# Substitutions at a nanobody interface with LolA

The starting design is a 113-residue nanobody modelled against the strands and loops of LolA, the outer membrane lipoprotein carrier of Gammaproteobacteria. All structures and outcomes here come from computational prediction, so real binding may differ.

LolA: MARRSGWIETGCWLLLWLCVSPVWAGDLAAKLALDQPRQFRYQETRHLALLAKPWRGSGFMIADPDGTLVKLQLLPERLVLIATPEELLYYDPVASERRRLALPSSLPQVQGIVLLQHLLRGDLEAVSREFNLEEQETETGWRLVLTPKRPDSPFRRVILGEDDKGRYLTVEERDGDCSLTRLTPDEAGARLKVRIARLLQQAKGE

Starting nanobody: QVQLQESGGGLVQAGGSLRLSCAASGNITFLKSMGWYRQAPGKEREFVAAITSLGEKGYADSVKGRFTISRDNAKNTVYLQMNSLKPEDTAVYYCASGNPIYWGQGTQVTVSS

Predicted structure:
């Protein structure tokens, strides 16, 4: 049998992964893939240097196989963020403010929601264009560790994982701010497309 | 390297309203969060409100329902709409920006009873 490992010790295993599928690429991608829209409840804790105490937020996220992500914050206040493949929409019903931004965008503040859009639908190929991916097995689950390829990335490290308590996402930003989000499966199915469409109409002001 | 300029402070009767503004300038490429702190005489500076670049907001319990933070990313400006003002809201209000933290010079808000 030909020796193929000798030339790929550190830098080439990802390329071989694309051609020959070891455990993580096939298994994890299948676990994360969406065949239908899915809704999650989320709880987020943010440690920002600007805040003396951790900030907490909660609400719902809806991920669609077509690439649409909805983040509906309910606490501390209602806020609607929607990323479609073509645009990011922001709607603040308390302030009656709406904003729209075309995608793709190089703006650092947009990169976080776009990353989440790819992660929650399991588009690891899209993620791998900007990040080095490393899968780790743990005693209670698994972790997918993302480190940016570019030094000007707003991220230092992102971890998507699952443990005894369920699915989680950690984000470490280059400047030292960080967050932890817990995701709980809530609802799945084609009815969520109607909910996404209604939230889109709200965010567009239609 | 970031400069923050507050405006909009002043004297107002209890129950009144004020709108504070804070414009950021300088090296502002990655401003992620902006917010407001306040300091009354003899007290420690305390958190009032913060907003992320995507418009996610947080408030101190003492101002929830009365104060609204908002942000114009194109102008790198954050606003604090203060309604139903109380004498205990009297303080110097400082604009702050994310990590690393930069502070404005402060603007005085005085609420008379």
């Amino acid at each position: 049998m030909a020796r193929r490992s000798g030339w790929i010790e550190t830098g080439c295993w990802l390329l071989l992964w694309l051609c020959v599928s070891p455990v993580w690429a096939g298994d994890l991608a299948a676990k994360l893939a969406l065949d239908q829209p899915r809704q999650f409840r989320y709880q987020e804790t943010r440690h920002l240097a600007l805040l003396a105490k951790p900030w907490r937020g909660s609400g719902f996220m809806i991920a669609d196989p077509d690439g649409t992500l909805v983040k509906l914050q309910l606490l501390p206040e209602r806020l609607v963020l929607i990323a479609t493949p073509e645009e990011l929409l922001y709607y603040d019903p308390v302030a009656s403010e709406r904003r729209r931004l075309a995608l793709p965008s190089s703006l650092p503040q947009v990169q976080g929601i776009v990353l989440l859009q790819h992660l929650l639908r399991g588009d690891l190929e899209a993620v791998s264009r900007e990040f080095n991916l490393e899968e780790q097995e743990t005693e209670t689950g698994w972790r997918l560790v993302l480190t940016p390829k570019r030094p000007d990335s707003p991220f230092r490290r992102v971890i998507l994982g699952e443990d005894d308590k369920g699915r989680y996402l950690t984000v470490e930003e280059r400047d030292g701010d960080c967050s932890l989000t817990r995701l709980t499966p809530d609802e799945a199915g084609a009815r969520l497309k109607v909910r996404i469409a209604r939230l889109l109409q709200q965010a567009k002001g239609e | 390297q970031v400069q923050l300029q507050e405006s909009g402070g002043g004297l107002v009767q209890a129950g009144g309203s004020l709108r504070l503004s804070c414009a950021a300038s300088g090296n502002i490429t990655f401003l992620k969060s902006m917010g407001w702190y306040r300091q009354a005489p003899g007290k420690e500076r305390e958190f009032v409100a913060a907003i992320t670049s995507l418009g996610e907001k947080g408030y101190a319990d003492s101002v929830k329902g009365r104060f609204t933070i908002s942000r114009d990313n194109a102008k790198n400006t954050v606003y604090l709409q203060m309604n139903s003002l109380k004498p205990e809201d009297t303080a110097v209000y400082y604009c702050a920006s994310g990590n690393p933290i930069y502070w404005g010079q402060g603007t005085q808000v005085t609420v008379s009873s």

Numbering is sequential along each chain and follows no antibody scheme. In CDR1, Lys32 forms salt bridges with an acidic cluster on LolA (Glu173, Asp175 and Asp177). In CDR2, Leu54 rests on LolA Gln109, Glu56 pairs with LolA Arg46 and Lys71, and Lys57 pairs with LolA Asp92. Framework residues Tyr37 and Phe47, with Asn99 and Ile101 of CDR3, meet the LolA loop spanning Ala49 to Ala52. Each mutant is compared with its parent, the best design so far.

## 1. Lys32His/Leu54Arg

Lys32His/Leu54Arg is predicted to impair binding. Histidine, shorter and mostly uncharged, loses all the salt bridges to the acidic cluster. Arg54 trades packing on LolA Gln109 for a salt bridge with LolA Glu44, but sits near the target's positive Arg46 and Lys71. The nanobody also shifts, and either substitution could be responsible.

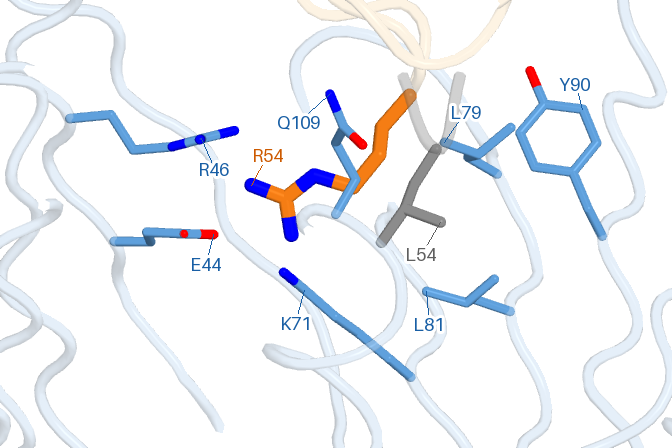
Leu54Arg, with the old side chain in gray, the new in orange, and LolA residues including Glu44, Arg46 and Lys71 in blue. These views use one predicted model apiece and draw its polar contacts as dashes; the text goes by what most predictions agree on, which may be fewer bonds.

## 2. Lys32Arg/Tyr59Leu

Lys32Arg/Tyr59Leu is predicted to diminish binding. Arginine keeps the charge but pairs only with LolA Asp175, suggesting that lysine's compact tip fits the cluster better. Leu59 also loses the tyrosine's packing against LolA Glu77.

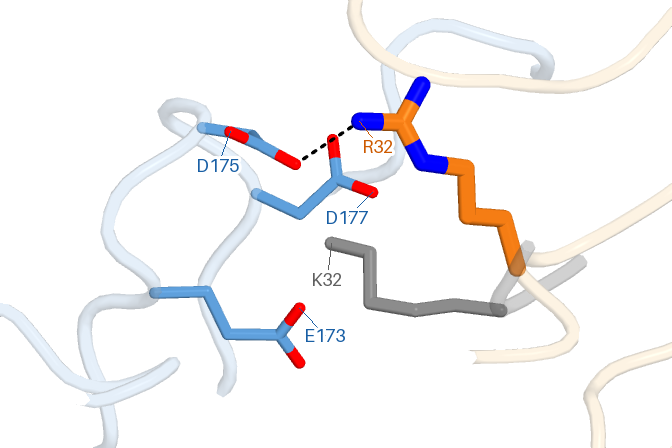
Lys32Arg beside LolA Glu173, Asp175 and Asp177.

## 3. Lys57Arg/Asn99Ser

Lys57Arg/Asn99Ser is predicted to be tolerated, with binding about unchanged, so the parent stays. Arg57 reproduces lysine's backbone hydrogen bond to LolA Trp55 and salt bridge with LolA Asp92. Ser99 still bonds to LolA Asp177, while giving up contact with the target's Ala49 and a hydrogen bond to its Asp175 backbone.

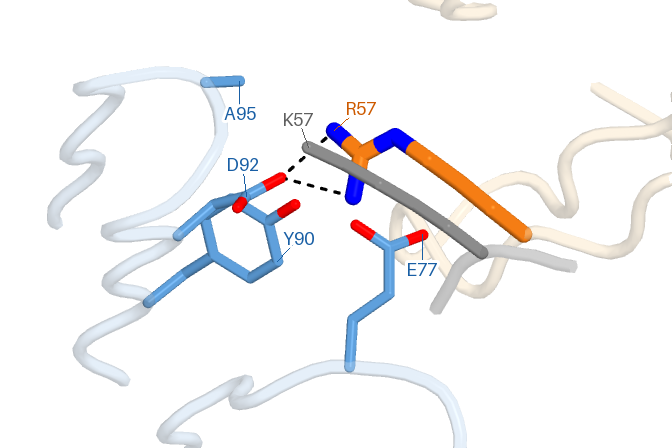
Lys57Arg with LolA Glu77, Tyr90 and Asp92.

## 4. Met34Leu/Lys57Arg

Met34Leu/Lys57Arg is predicted to improve binding and becomes the parent. Arg57 now bridges LolA Glu77 as well as Asp92, and framework Asp61 gains a salt bridge with LolA Lys53. Leu34, like methionine, only grazes LolA Leu50. The added charge pairs plausibly explain the gain, but the previous mutant had Arg57 without them, so arginine cannot take sole credit.

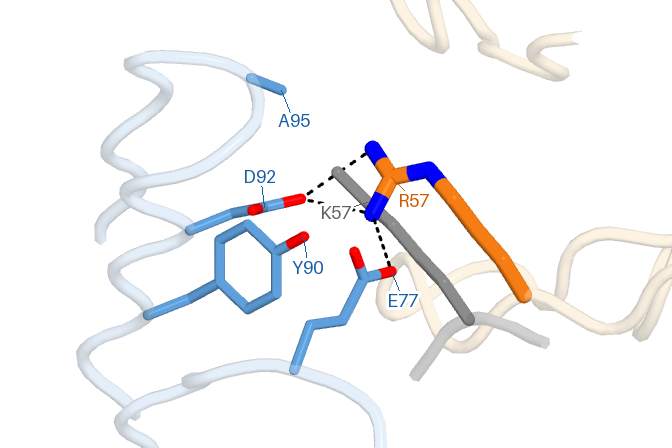
Lys57Arg near LolA Glu77, Asp92 and Ala95.

## 5. Ala50Lys/Gly55Phe/Asn99Tyr/Ile101Thr

Ala50Lys/Gly55Phe/Asn99Tyr/Ile101Thr is predicted to be severely damaging. The mutant cannot be placed reliably, leaving only the old contacts as clues. The nanobody's Ala50 lay against LolA Leu51, Gly55 near LolA Tyr90, and Asn99 and Ile101 against LolA Ala49. Larger side chains may crowd these sites, while threonine offers less hydrophobic surface than isoleucine.

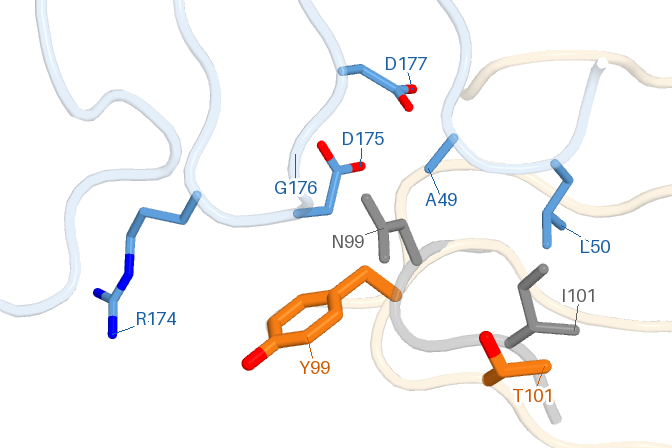
Asn99Tyr/Ile101Thr with LolA Ala49, Leu50, Asp175 and Asp177.

## 6. Leu54Pro/Ala96Tyr

Leu54Pro/Ala96Tyr is predicted to diminish binding sharply, and no dependable binding mode emerges. In the parent, Leu54 touches LolA Gln109 and its backbone bonds to LolA Tyr90, a geometry proline could distort. Ala96 scarcely reached LolA Leu50, so tyrosine there might instead disturb the nanobody's own packing.

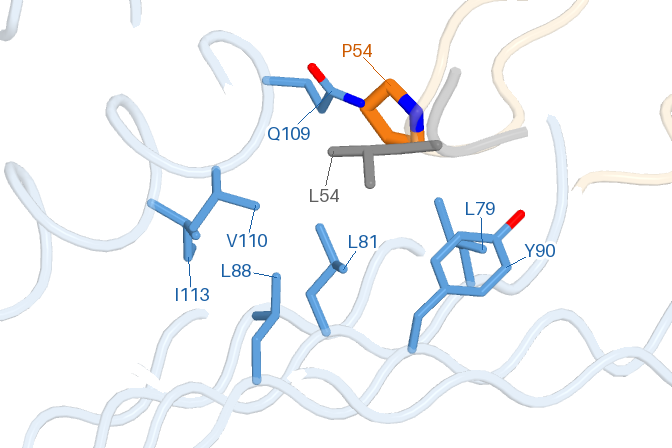
Leu54Pro among LolA Leu81, Leu88, Tyr90 and Gln109.

## 7. Gly98Trp/Asn99His

Gly98Trp/Asn99His is predicted to impair binding greatly, leaving the nanobody's position uncertain. Gly98 had only brushed LolA Leu50, while Asn99 bonded to LolA Asp175 and Asp177. Adjacent rings may be too bulky for this stretch of CDR3.

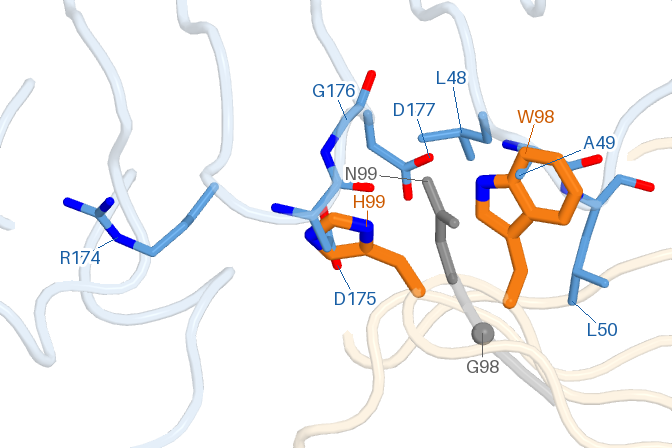
Gly98Trp/Asn99His laid onto the parent's pose, near LolA Leu50, Asp175 and Asp177.

## 8. Ser33Thr/Leu54Asp

Ser33Thr/Leu54Asp is predicted to be damaging. Thr33 makes fuller contact with LolA Leu50 and Asp54 pairs with LolA Arg46, but the leucine's contacts with LolA Tyr90 and Gln109 disappear. Both charges have now appeared at nanobody position 54 in losing mutants, so a salt bridge may not repay the cost of burying a charge there.

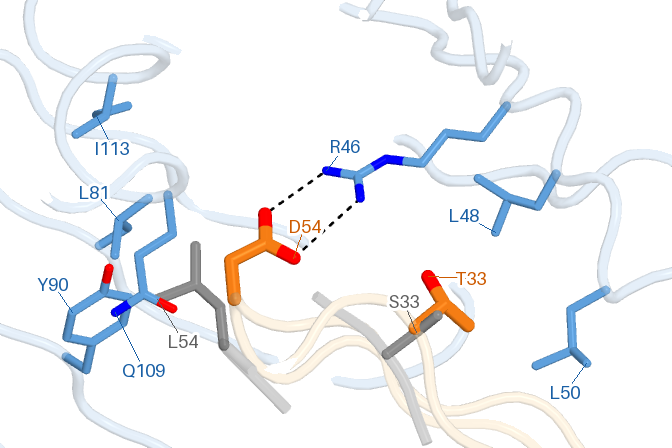
Ser33Thr/Leu54Asp with LolA Arg46, Leu50, Tyr90 and Gln109.

## 9. Lys32Pro/Arg57Glu

Lys32Pro/Arg57Glu is predicted to impair binding severely, with no trustworthy complex to inspect. Proline cannot replace lysine's salt bridges to the acidic cluster, and glutamate would face the negative LolA Glu77 and Asp92 that arginine paired with. Both charged anchors are probably lost.

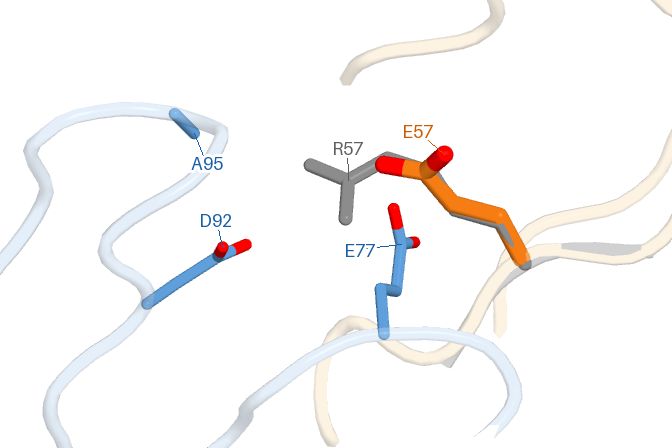
Arg57Glu laid onto the parent's pose, beside LolA Glu77 and Asp92.

## 10. Phe30Gly/Leu54Phe/Glu56Gln/Asn99Gly

Phe30Gly/Leu54Phe/Glu56Gln/Asn99Gly is predicted to boost binding greatly, and all four substitutions carry forward. Phe54 keeps leucine's contacts and extends onto a hydrophobic patch of LolA Leu81, Leu88 and Tyr90. Glu56 had paired with LolA Arg46 while sitting near the like-charged LolA Glu44. Neutral Gln56 hydrogen bonds to both, and to LolA Gln73. Between these positions, the Gly55 backbone gains a bond to LolA Tyr90.

Phe30 had no consistent contact in the parent, so its ring was probably expendable, whereas Gly99 gives up asparagine's hydrogen bonds. The CDR2 pair is the likeliest source of the gain, although neither substitution is tested alone.

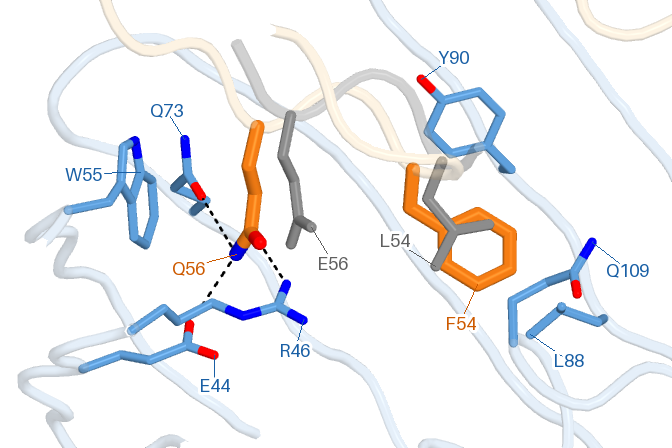
Leu54Phe/Glu56Gln with LolA Glu44, Arg46, Gln73, Leu88 and Tyr90.

## 11. Ala50Lys/Arg57His

Ala50Lys/Arg57His is predicted to be highly damaging, and the mutant finds no convincing placement. Lysine puts a long, charged chain where alanine lay against LolA Leu50. Histidine is unlikely to sustain arginine's salt bridges with LolA Glu77 and Asp92.

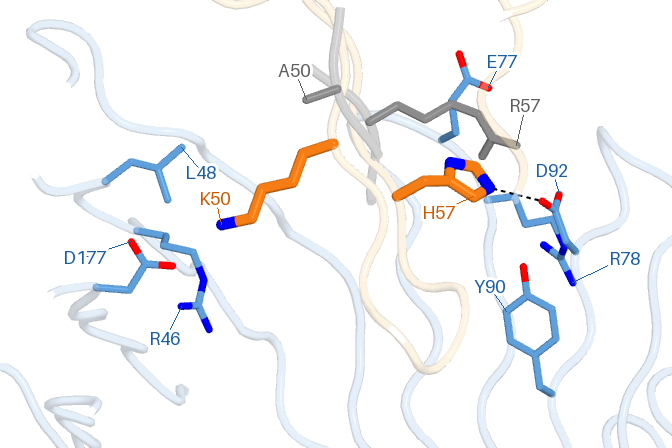
Ala50Lys/Arg57His with LolA Arg46, Leu48, Glu77 and Asp92.

## 12. Gly55Arg/Gln56Ile

Gly55Arg/Gln56Ile is predicted to diminish binding strongly. Arg55 pairs with LolA Asp92 and Glu97, but glycine's backbone bond to LolA Tyr90 is gone and the nanobody's Arg57 loses LolA Asp92, suggesting that the arginines compete. Ile56 lies against LolA Arg46 and Trp55 without supplying any of glutamine's hydrogen bonds.

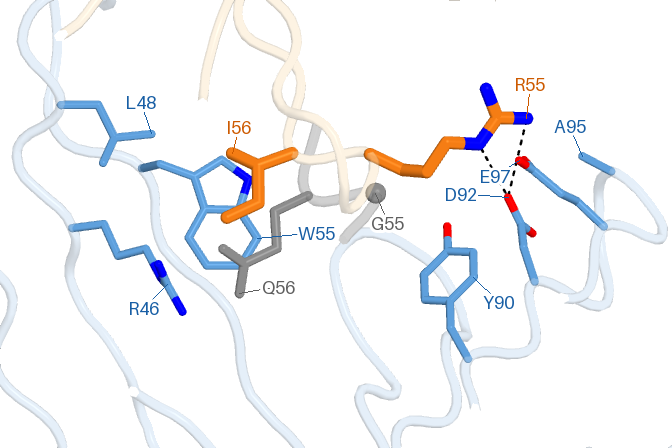
Gly55Arg/Gln56Ile with LolA Arg46, Trp55, Asp92 and Glu97.

## 13. Lys32Leu/Arg57Tyr

With Lys32Leu/Arg57Tyr, binding is predicted to be heavily impaired, and the modelled complex is unreliable. Neither replacement can form the parent's salt bridges with the acidic cluster or with LolA Glu77 and Asp92. Simply neutralizing both anchors appears costly, even without proline or charge reversal.

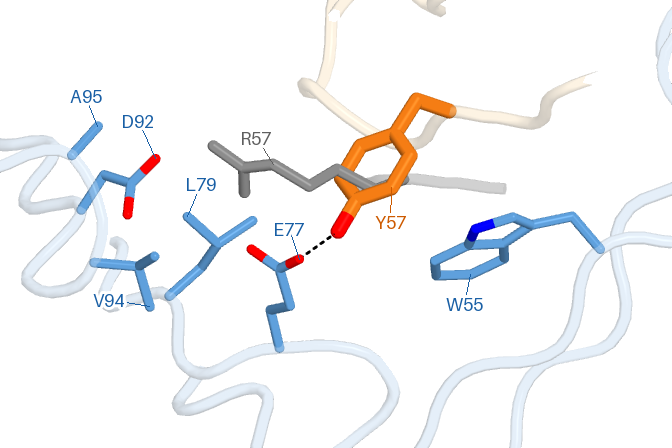
Arg57Tyr near LolA Trp55, Glu77, Asp92 and Val94.

## 14. Leu34Lys/Ser53Asn

Leu34Lys/Ser53Asn is predicted to be very damaging. Direct contacts do not explain this, since Lys34 still skims LolA Leu50 and Asn53 still meets LolA Gln109. The effect may be indirect: the nanobody's Gln56 loses its bonds to LolA Glu44 and Gln73, and its position 34 usually faces the core, where charge is unwelcome.

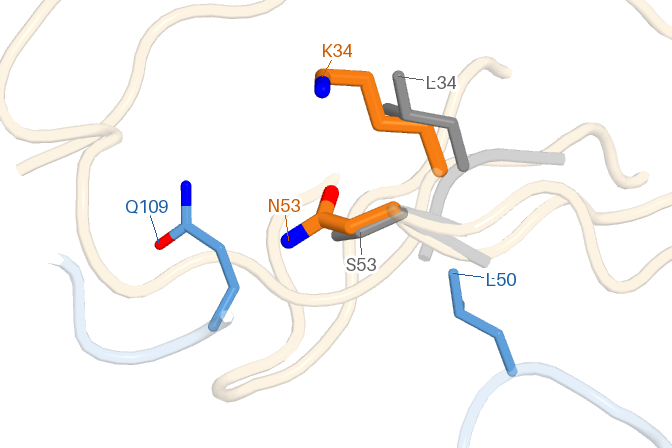
Leu34Lys/Ser53Asn with LolA Leu50 and Gln109.

## 15. Ser33Phe/Ser53Asn

Ser33Phe/Ser53Asn is predicted to impair binding greatly. Phe33 reaches LolA Leu48 in addition to Leu50, but the nanobody's Ala50 loses contact with the latter, and Asn53 loosens from LolA Gln109. Gln56 loses its bond to LolA Gln73 in both Asn53 mutants, hinting that asparagine unsettles CDR2.

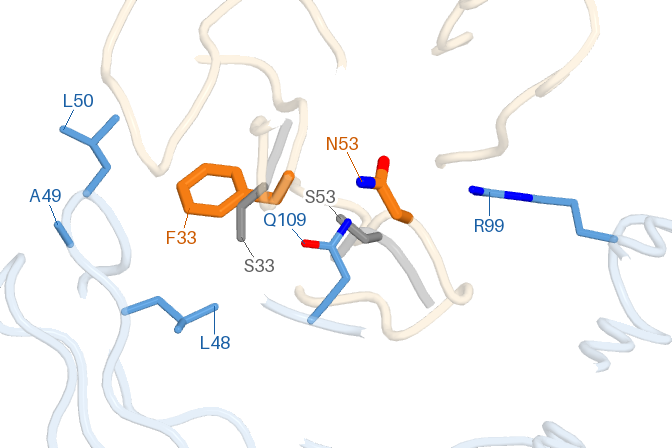
Ser33Phe/Ser53Asn with LolA Leu48, Leu50 and Gln109.

## 16. Thr29Arg/Ser53Phe

Thr29Arg/Ser53Phe is predicted to be advantageous and is kept. Where threonine made no lasting contact, Arg29 hydrogen bonds to LolA Ser106, lies along LolA Leu107 and bonds through its backbone to LolA Gln109, as the nanobody's Leu31 now does too. Phe53 retains serine's contact with that glutamine, while neighboring Phe54 loses its own. The new CDR1 contacts are the more evident explanation, though Phe53 may contribute.

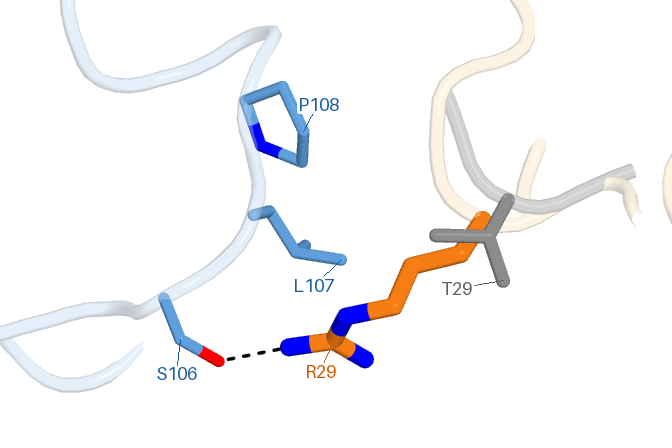
Thr29Arg beside LolA Ser106, Leu107 and Pro108.

## What LolA wants from a binder

The best design is mutant 16, which carries Thr29Arg/Phe30Gly/Met34Leu/Ser53Phe/Leu54Phe/Glu56Gln/Lys57Arg/Asn99Gly. It is predicted to bind far better than the start, with a confidently modelled interface, although framework Asp72 sits near the like-charged LolA Glu97.

Final nanobody: QVQLQESGGGLVQAGGSLRLSCAASGNIRGLKSLGWYRQAPGKEREFVAAITFFGQRGYADSVKGRFTISRDNAKNTVYLQMNSLKPEDTAVYYCASGGPIYWGQGTQVTVSS

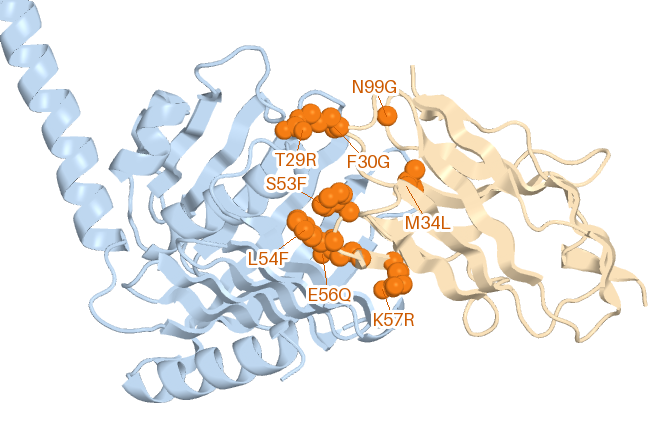
The final complex, with LolA in pale blue, the nanobody in pale orange and side chains that differ from the start as orange spheres.

Every mutant combines substitutions, so preferences at single positions are inferences. The predictions favor two positive anchors on the nanobody: Lys32 for LolA Glu173, Asp175 and Asp177, and Arg57 for LolA Glu77 and Asp92. They also favor an aromatic at position 54 for the hydrophobic patch, and neutral glutamine at 56 for the mixed charges of LolA Glu44 and Arg46. Arg29 extends the interface along the target's Ser106 to Gln109 loop, while the nanobody's Ser33, Tyr37, Phe47 and Ala50 hold the loop around LolA Leu50.

On the nanobody, the predictions argue against removing the anchors, adding charge at 34, 50 or 54, placing asparagine at 53 or proline at 54, and putting bulky side chains at 33, 55, 96, 98 or 99. A new salt bridge repeatedly fails to improve predicted binding when established contacts are lost along with it.